# A minibinder against an L,D-transpeptidase domain protein

Target sequence: MPELVEERSPNQKADLIFISKSTRQLFLMKNGEAFKEYRISLGLNPTGSKLYKGDFRTPEGLYTISAHEPNSDYHKALRISYPDKNDIKRANDLSKSPGGDIMIHGETNDPGILAKILEALGFENYEDISNDFIYRFNWTRGCIAVRNNEVEEIYNAVKDGTKIWIQP

Starting binder sequence: GEEEAEEIIKEMEEKFGVSFEDFLEFLAKKLGMSEEDDLSKITDEELEEVMREFFKENELDGVDHGQLFFSLYLALLVYKQKKAKQ

Structure prediction before any mutation:
């Protein structure tokens, strides 16, 4: 686990994203030092590396950020280069699709039904409950979810080609 | 109110193609609980396991997992409030 150091400037860039699945943390790294950390939600099946589409697991290993997606259904997203050739081979050996579209993303753009339920329960602010949900549960199909302001920070701190290292 | 909450749960069921009553039966069966058992004792880990298996068995392709999970969680909270007042 990397030790967190003080951010050198508010616009610090990262040369590596490091994710620990077991602690549910994402770190922005520069020259081997972590300068930002975020609590994350993972796939609904949080143990083990993704083997195929529909296993609800988040991949493990070394990948790259392959695209910045400013118009995501989840605010903004960063695409991860899953599946690689090894991922494809493993899924094919199981006669399954490897899946794809693994991203770091924010919160849903359409909280409609959720907002109505929250009002019925007496809550005034969807963001308060959404933040609590991010901290408590893994719920994705394999993506890595953070809050909207957090995905903005990550989005702006990396470029396409930046390495991402996802560990158990 | 109570009638408003039931209507919202029906909207959720229609949007996602699920039955909240089926979910409750599934949850009770998976955790070995009866209808009278205290739902407040369900841990986050137990709820995640129930959700994972419920989502897998119902093959909810194209459904937003976050929206459905959160909606079922909130519907469960509404249900618990109704039972506490009875």
């Amino acid at each position: 686990m990397p030790e967190l150091v003080e951010e050198r400037s508010p616009n610090q860039k990262a040369d590596l994203i490091f994710i620990s699945k077991s602690t549910r943390q994402l770190f922005l790294m520069k020259n081997g030092e972590a300068f930002k950390e975020y609590r994350i939600s993972l796939g609904l099946n949080p143990t083990g590396s993704k083997l195929y589409k529909g296993d609800f697991r988040t991949p493990e290993g070394l990948y790259t950020i392959s695209a910045h997606e400013p118009n995501s259904d989840y605010h903004k997203a960063l695409r991860i280069s899953y599946p690689d050739k090894n991922d494809i081979k493993r899924a094919n050996d199981l006669s399954k699709s490897p899946g794809g579209d693994i991203m770091i993303h924010g919160e849903t753009n359409d909280p409609g039904i959720l907002a109505k339920i929250l009002e019925a329960l007496g809550f005034e602010n969807y963001e308060d409950i959404s933040n609590d949900f991010i901290y408590r549960f893994n719920w994705t199909r394999g993506c890595i979810a953070v809050r909207n302001n957090e995905v903005e920070e990550i989005y702006n701190a990396v470029k396409d080609g930046t390495k991402i290292w996802i560990q158990p | 109110g109570e009638e408003e909450a039931e209507e919202i749960i029906k909207e959720m069921e229609e949007k996602f193609g699920v039955s909240f009553e089926d979910f409750l039966e599934f949850l009770a069966k998976k955790l070995g609980m009866s209808e009278e058992d205290d739902l407040s004792k369900i841990t986050d880990e137990e709820l995640e396991e129930v959700m994972r298996e419920f989502f897998k068995e119902n093959e909810l392709d194209g459904v937003d997992h976050g929206q459905l999970f959160f909606s079922l969680y909130l519907a469960l909270l509404v249900y618990k409030q109704k039972k506490a007042k009875q």

The target was an L,D-TPase catalytic domain-containing protein from Bdellovibrionales bacterium RIFOXYC1_FULL_39_130, and the binder had 86 residues. The site had a largely hydrophobic helical face, including Ile113, Leu114, Ile117 and Leu121, and an aromatic patch of Phe133, Phe137 and Trp139. Nearby loops supplied Leu44, Phe56, Asp110 and Arg141. Binder helix 1 lay against the helical face, helix 3 against the loops, and helix 4 spanned both regions.

All structures and mutation effects here were computed predictions, and none was measured. Each trial mutated the incumbent, the best design up to that point, and was compared with it.

## The aromatic patch and the start of helix 4

Trial 1 changed binder phenylalanine 69 to valine, which was predicted to destabilize the complex. The ring had touched target Leu44, Phe133, Phe137 and Trp139, whereas valine reached only Phe133. The short side chain probably left this hydrophobic pocket underfilled. The starting design remained the incumbent.

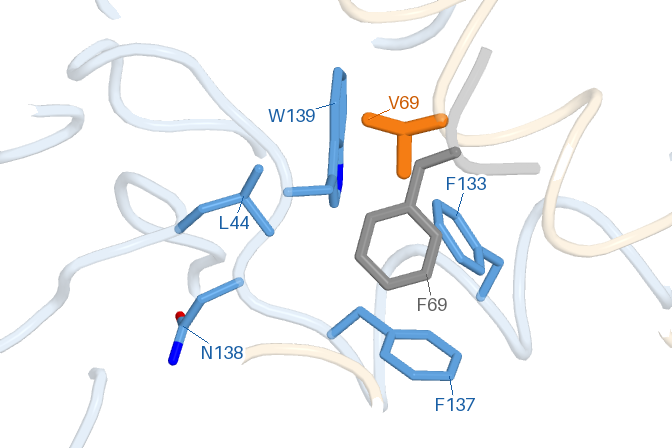
Phenylalanine 69 to valine beside target Leu44, Phe133, Phe137 and Trp139, with the old side chain gray, the new one orange and target residues blue. In every panel, a dashed line is a polar contact in that particular model; the text goes by what most predictions agree on, which may be fewer bonds.

Trial 2 changed the same phenylalanine 69 to leucine, and predicted binding was greatly reduced. Leucine kept target Phe137 and Trp139 but lost Leu44 and Phe133. Both rejected replacements suggested that the pocket preferred a broad aromatic ring, although the contacts did not explain why leucine fared worse than valine.

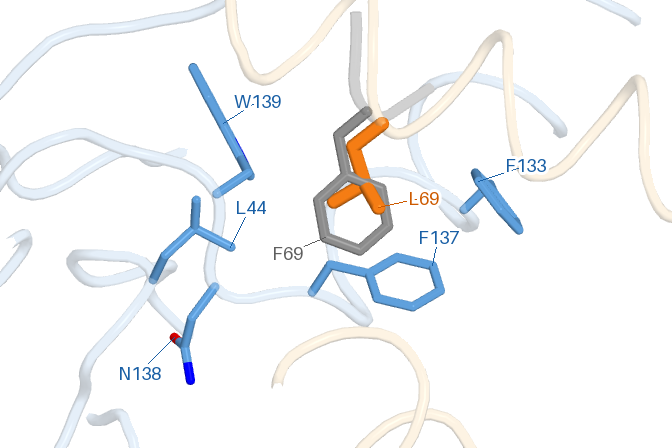
Phenylalanine 69 to leucine among target Leu44, Phe133, Phe137 and Trp139.

In trial 3, binder histidine 65 to isoleucine was predicted to stabilize the complex. Isoleucine preserved the contacts with target Phe56 and Arg141 and added Thr140. A nonpolar side chain may have suited the phenylalanine ring and the arginine's hydrocarbon stem better than polar histidine did. This variant became the incumbent.

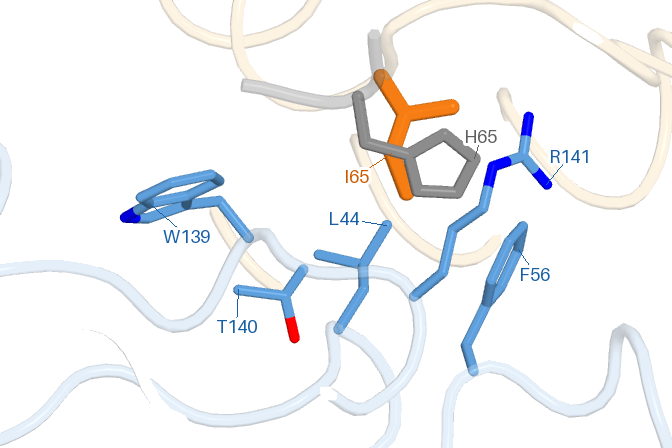
Histidine 65 to isoleucine near target Phe56, Thr140 and Arg141.

## The target's helical face

Trial 4 combined isoleucine 8 to phenylalanine, glycine 62 to tyrosine and glutamine 67 to arginine. Predicted binding fell sharply, and the binder could not be placed reliably. In the incumbent, Ile8 had rested on target Ile113, Lys116 and Ile117, Gly62 had grazed Arg141, and Gln67 had hydrogen-bonded to the Asp110 backbone. Every replacement was larger, so crowding was plausible, but no single mutation could be blamed. All were discarded.

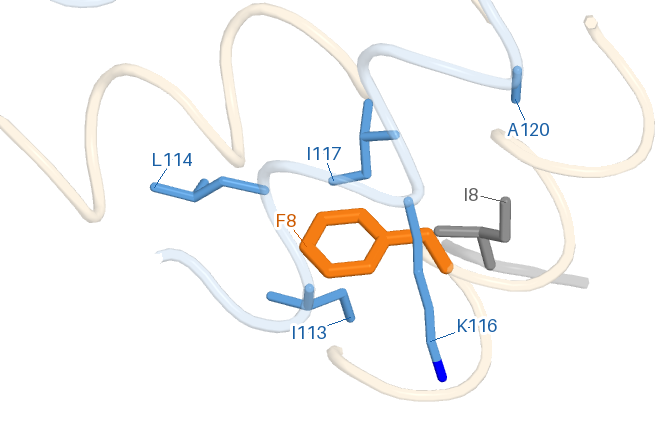
Isoleucine 8 to phenylalanine near target Ile113, Lys116 and Ile117, with the variant laid onto the earlier design's pose.

Trial 5 changed glutamine 67 to lysine, serine 71 to alanine and valine 78 to leucine, and predicted binding improved. Binder Lys67 kept the hydrogen bond to the backbone of target Asp110 and also leaned on Thr108. Ala71, like the serine, only brushed target Leu114 and Ile117, but it removed a hydroxyl from nonpolar surroundings. Leu78 extended the contact with target Leu121 to Ala120. Better hydrophobic coverage may have helped, though the individual contributions were not separated. All three mutations were carried forward.

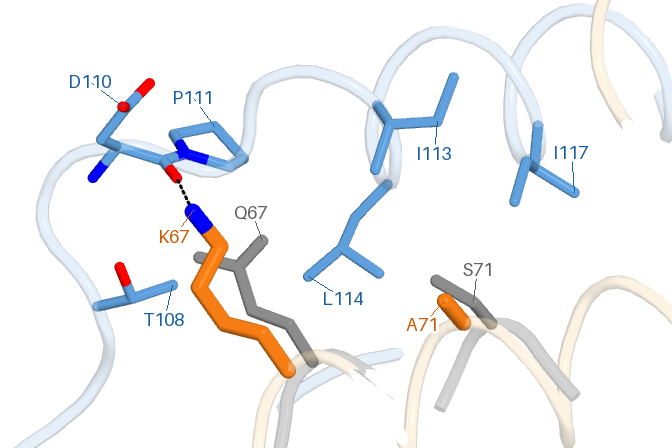
Glutamine 67 to lysine and serine 71 to alanine beside target Thr108, Asp110, Leu114 and Ile117.

Trial 6 introduced isoleucine 8 to leucine, lysine 67 to valine and phenylalanine 69 to leucine, a set predicted to destabilize the complex severely. Binder Leu8 still touched target Lys116 and Ile117. Val67 met target Thr108 and Leu114 but could not make the hydrogen bond to Asp110, and Leu69 lost target Leu44. Leucine at 69 had already been costly alone, making it a likely contributor. The incumbent stayed.

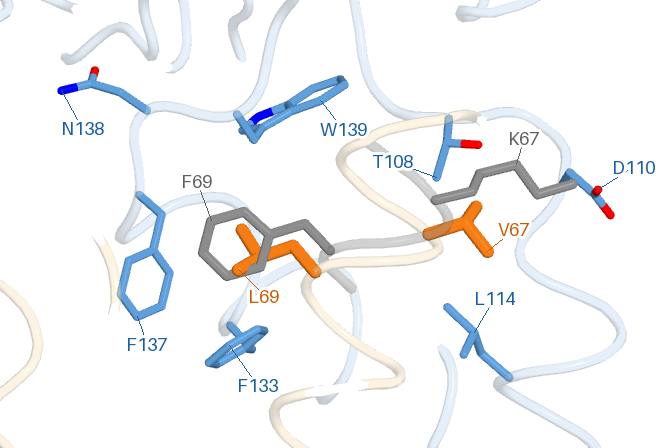
Phenylalanine 69 to leucine and lysine 67 to valine near target Thr108, Asp110, Leu114, Phe137 and Trp139.

With isoleucine 8 to valine in trial 7, predicted binding was essentially unchanged. Valine retained target Lys116 and Ile117, while binder Met12 gained a contact with target Ile113. The smaller branched side chain apparently did the same job, but the mutation was not adopted from this trial.

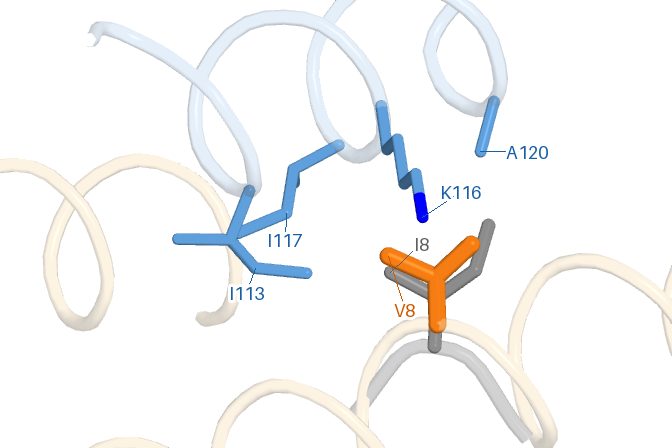
Isoleucine 8 to valine facing target Ile113, Lys116 and Ile117.

Trial 8 changed binder leucine 74 to methionine and reduced predicted binding. Methionine kept target Leu114, Ile117, Leu118 and Leu121 and even reached Ile129, so lost contacts did not explain the result. Leucine's shape may simply have fitted better than a longer, more flexible chain. Leu74 was retained.

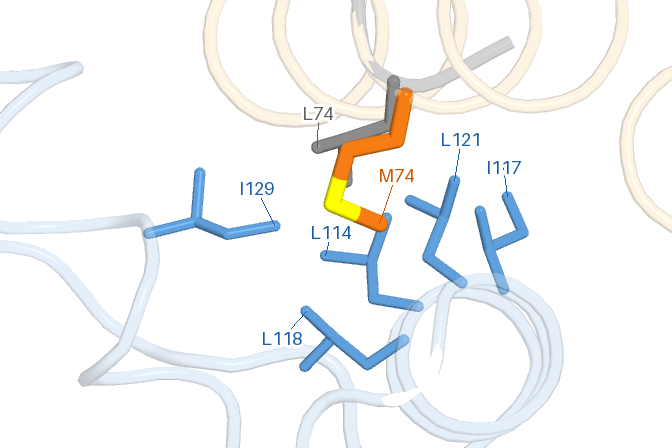
Leucine 74 to methionine among target Leu114, Ile117, Leu118, Leu121 and Ile129.

## Helix 3, helix 4 and their neighbors

Trial 9 combined glutamate 11 to threonine, methionine 51 to glutamine and isoleucine 65 to valine. Predicted binding was greatly reduced, with no dependable placement of the binder. Its Glu11 had formed a salt bridge with target Lys116, Met51 had touched target Leu44, and Ile65 had covered Phe56 and Arg141. The set removed a charge, made a hydrophobic contact polar and shortened another, any of which could have mattered. It was rejected.

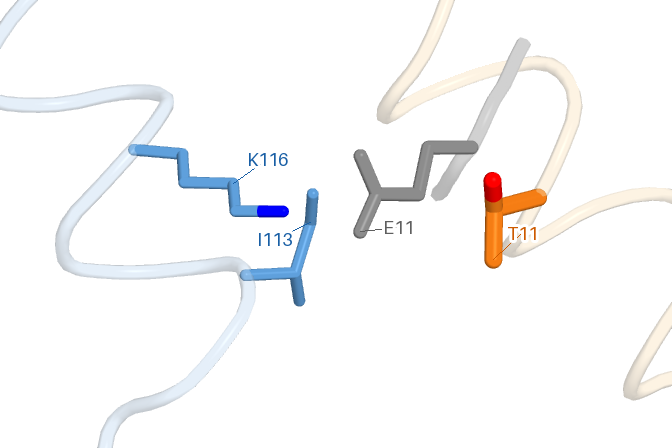
Glutamate 11 to threonine near target Ile113 and Lys116, with the variant laid onto the earlier design's pose.

In trial 10, aspartate 44 to phenylalanine, phenylalanine 55 to valine and leucine 74 to phenylalanine were together predicted to destabilize the complex strongly. Again no trustworthy arrangement emerged. Binder Asp44 had paired with target Arg136, Phe55 had lain against target Leu44 and Phe56, and Leu74 had nestled into the helical face. Losing the salt bridge, shrinking position 55 or crowding position 74 might each have been responsible. The incumbent stood.

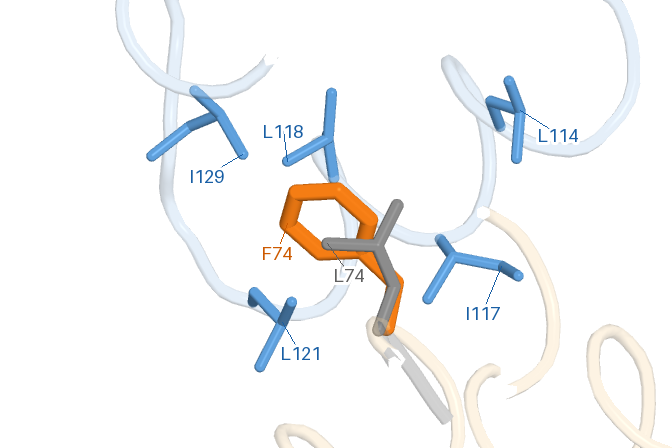
Leucine 74 to phenylalanine near target Leu114, Ile117, Leu118 and Leu121, with the variant laid onto the earlier design's pose.

Trial 11 changed isoleucine 8 to valine, lysine 15 to tyrosine and phenylalanine 70 to histidine, which was predicted to stabilize the complex. Binder Val8 kept target Ile117 but let go of Lys116, and Tyr15 took over the lysine's contact with Ile113. His70 kept target Leu114 and Phe133, exchanged Tyr126, Ile129 and Ser130 for Ile134 and Trp139, and hydrogen-bonded to the tryptophan. Elsewhere, binder Lys67 gained a salt bridge with target Asp110, and Met12 met Ile113 and Ile117.

Histidine offered a flat ring that could also make a polar bond, a plausible advantage beside tryptophan. Valine at 8 had been neutral alone, which pointed toward positions 15 and 70 without distinguishing them. All three mutations entered the incumbent.

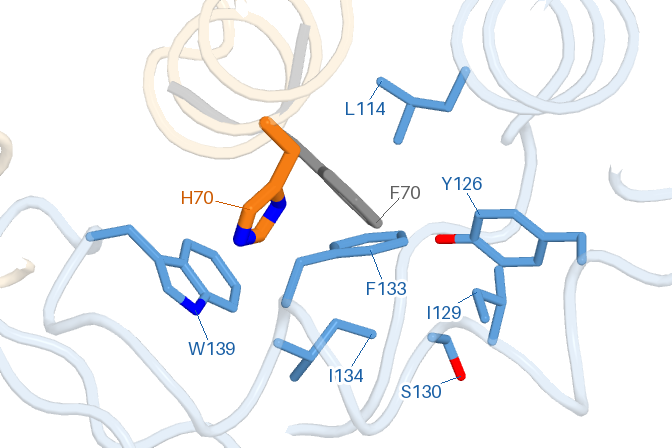
Phenylalanine 70 to histidine among target Leu114, Phe133, Ile134 and Trp139.

Trial 12 made glutamate 48 to methionine, glycine 66 to isoleucine and leucine 74 to isoleucine, and predicted binding dropped steeply. Binder Met48 touched target Phe137 and Asn138 but lacked the glutamate's hydrogen bond to the Asn138 backbone. Where glycine had just skimmed target Trp139, Ile66 pressed against it and target Tyr74. Binder Ile74 kept Ile117 and Leu118 but lost Leu114, Leu121 and Phe133, and the end of helix 4 also lost contacts around target Leu121. Added bulk at 66 or altered branching at 74 may have unseated the helix. None was kept.

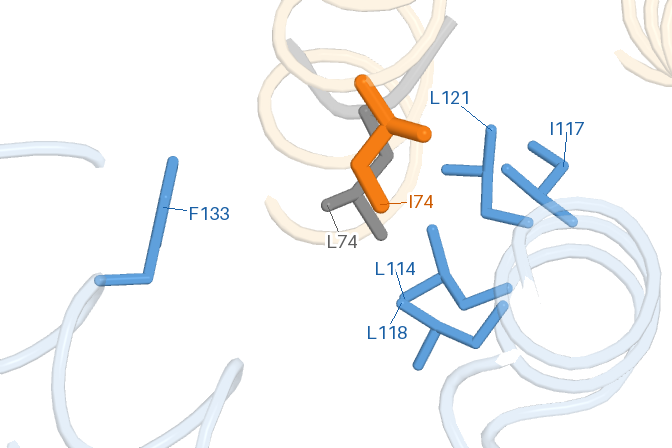
Leucine 74 to isoleucine beside target Leu114, Ile117, Leu118, Leu121 and Phe133.

Trial 13 changed phenylalanine 55 to tryptophan, glycine 66 to tyrosine and lysine 67 to arginine. The set greatly reduced predicted binding and left the binder's position uncertain. It enlarged the residue against target Leu44 and Phe56, put a ring where glycine had sat close to Trp139, and replaced the lysine paired with Asp110. Since arginine preserved the charge, poor fit seemed a likelier cause than electrostatics. The variant was dropped.

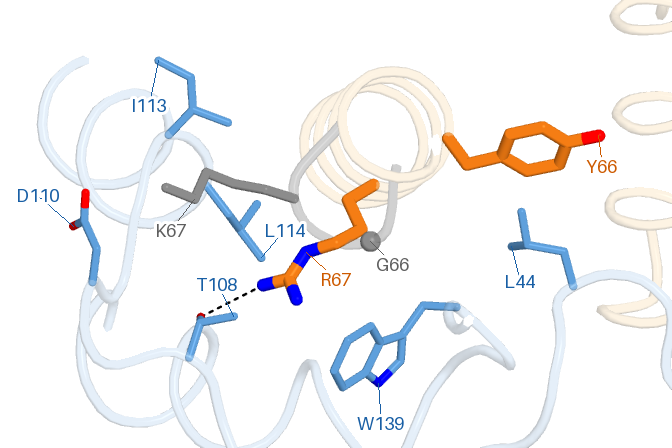
Lysine 67 to arginine and glycine 66 to tyrosine near target Thr108, Asp110 and Trp139, with the variant laid onto the earlier design's pose.

## The interface rim and adjoining core

Trial 14 changed only valine 8 to glutamine, which was predicted to destabilize the complex severely, leaving no convincing bound arrangement. Binder Val8 had touched just target Ile117. A polar amide probably suited this hydrophobic spot poorly, though so small a contact hardly explained the size of the effect. Valine stayed.

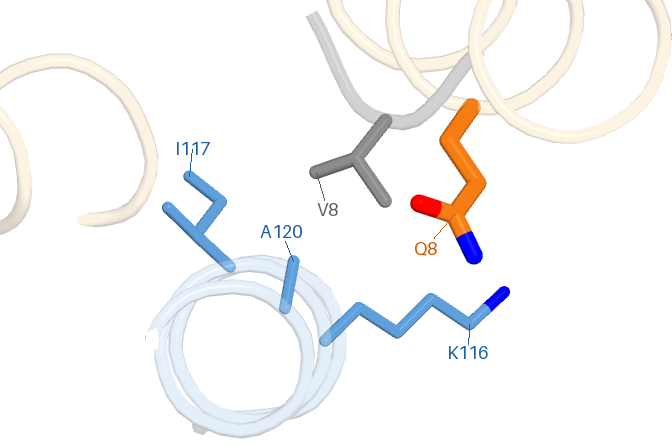
Valine 8 to glutamine near target Lys116, Ile117 and Ala120, with the variant laid onto the earlier design's pose.

Trial 15 combined lysine 67 to glutamine, histidine 70 to phenylalanine and alanine 71 to proline, and predicted binding was much reduced. Binder Gln67 gave up target Asp110 for Pro111 and a hydrogen bond to the Asn109 backbone. Phe70 lost target Phe133 and the hydrogen bond to Trp139. Pro71 made closer contact with target Ile113, Leu114 and Ile117, but proline lacks the backbone NH that a helix needs and may have distorted helix 4. The incumbent was kept.

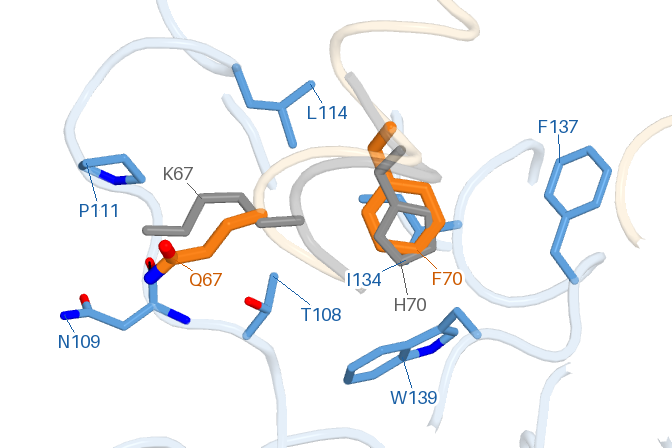
Histidine 70 to phenylalanine and lysine 67 to glutamine near target Asn109, Pro111, Leu114, Ile134 and Trp139.

In trial 16, valine 8 to alanine, arginine 52 to tyrosine and leucine 60 to proline reduced predicted binding. Binder Ala8 touched target Lys116 and Ile117. Tyr52 gained target Phe56 and a hydrogen bond to Asn45, but lost the arginine's bond to the Leu44 backbone. Pro60 lost the backbone hydrogen bond to target Arg141. The new contacts seemingly did not repay these losses, and the set was discarded.

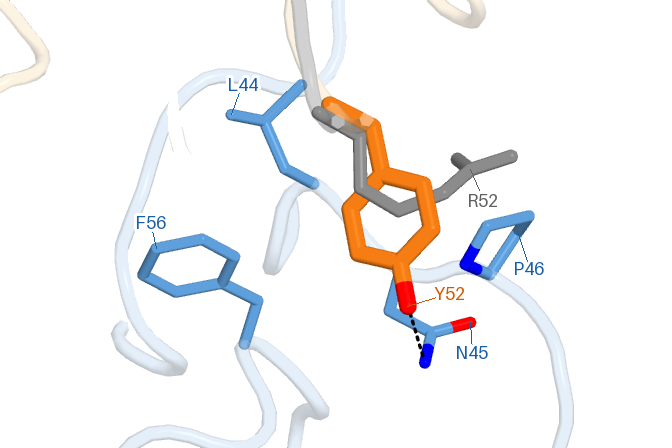
Arginine 52 to tyrosine beside target Leu44, Asn45, Pro46 and Phe56.

Trial 17 changed valine 8 to methionine, arginine 52 to tryptophan and phenylalanine 69 to valine, with a large predicted destabilization of the complex. Binder Met8 added target Lys116. Trp52 stayed against target Leu44 and Asn45 without the backbone hydrogen bond, and Val69 lost target Phe137. Valine at 69 had been unfavorable alone, and the other mutations may have compounded that. The variant was rejected.

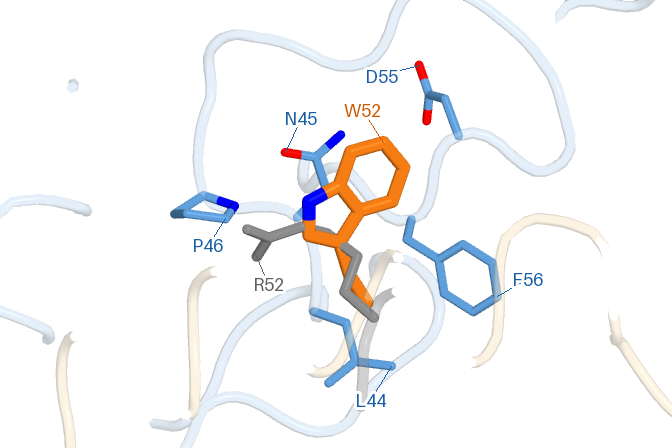
Arginine 52 to tryptophan near target Leu44, Asn45, Pro46 and Phe56.

Trial 18 changed glutamine 81 to histidine, which was predicted to destabilize the complex. Near the end of binder helix 4, the glutamine had hydrogen-bonded to the backbone of target Leu121, whereas histidine made no persistent contact. The flexible amide probably reached that backbone more easily than a ring could. Gln81 was retained.

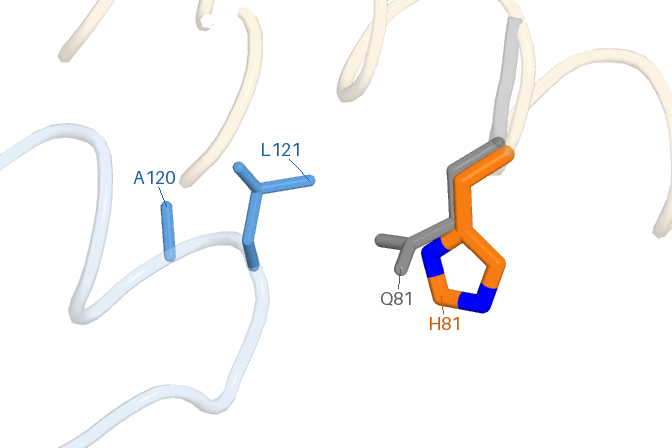
Glutamine 81 to histidine beside target Ala120 and Leu121.

## The whole interface

The best design was the incumbent from trial 11: GEEEAEEVIKEMEEYFGVSFEDFLEFLAKKLGMSEEDDLSKITDEELEEVMREFFKENELDGVDIGKLFHALYLALLLYKQKKAKQ

It differed from the start at Val8, Tyr15, Ile65, Lys67, His70, Ala71 and Leu78. Its predicted binding was greatly improved, and its interface was modelled with confidence.

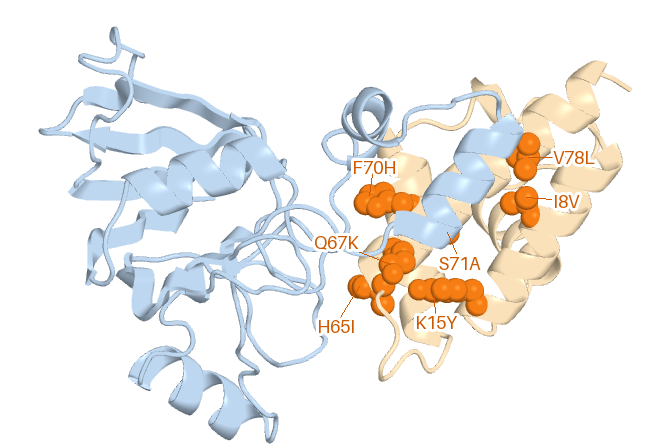
The whole final complex, with the target pale blue, the binder pale orange and side chains that differ from the start as orange spheres.

The predictions favored a hydrophobic core of specific shapes along binder helix 4: phenylalanine at 69 in the aromatic patch, leucine at 74 on the helical face, and isoleucine at 65 against target Phe56. On helix 1, they favored valine or isoleucine at 8 against target Ile117, and on helix 4, glutamine at 81 for the Leu121 backbone. These preferences rested on single mutations.

Combined mutations gave less direct support to binder Lys67 beside target Asp110, His70 bonding to Trp139, and Tyr15, Ala71 and Leu78 along the helical face. The favored design also kept salt bridges from binder Glu11 and Asp44 to target Lys116 and Arg136, hydrogen bonds from binder Glu48, Arg52 and Leu60, and binder Met51 and Phe55 against target Leu44.

The predictions disfavored smaller aliphatic residues at 69, methionine at 74, glutamine at 8 and histidine at 81. Bulk at glycines 62 and 66, aromatics at 52 and proline at 60 or 71 appeared only in unfavorable combinations and were suspect on that weaker evidence. Overall, they favored closely fitting nonpolar side chains with well-placed polar bonds among them, and extra contacts alone did not ensure better predicted binding.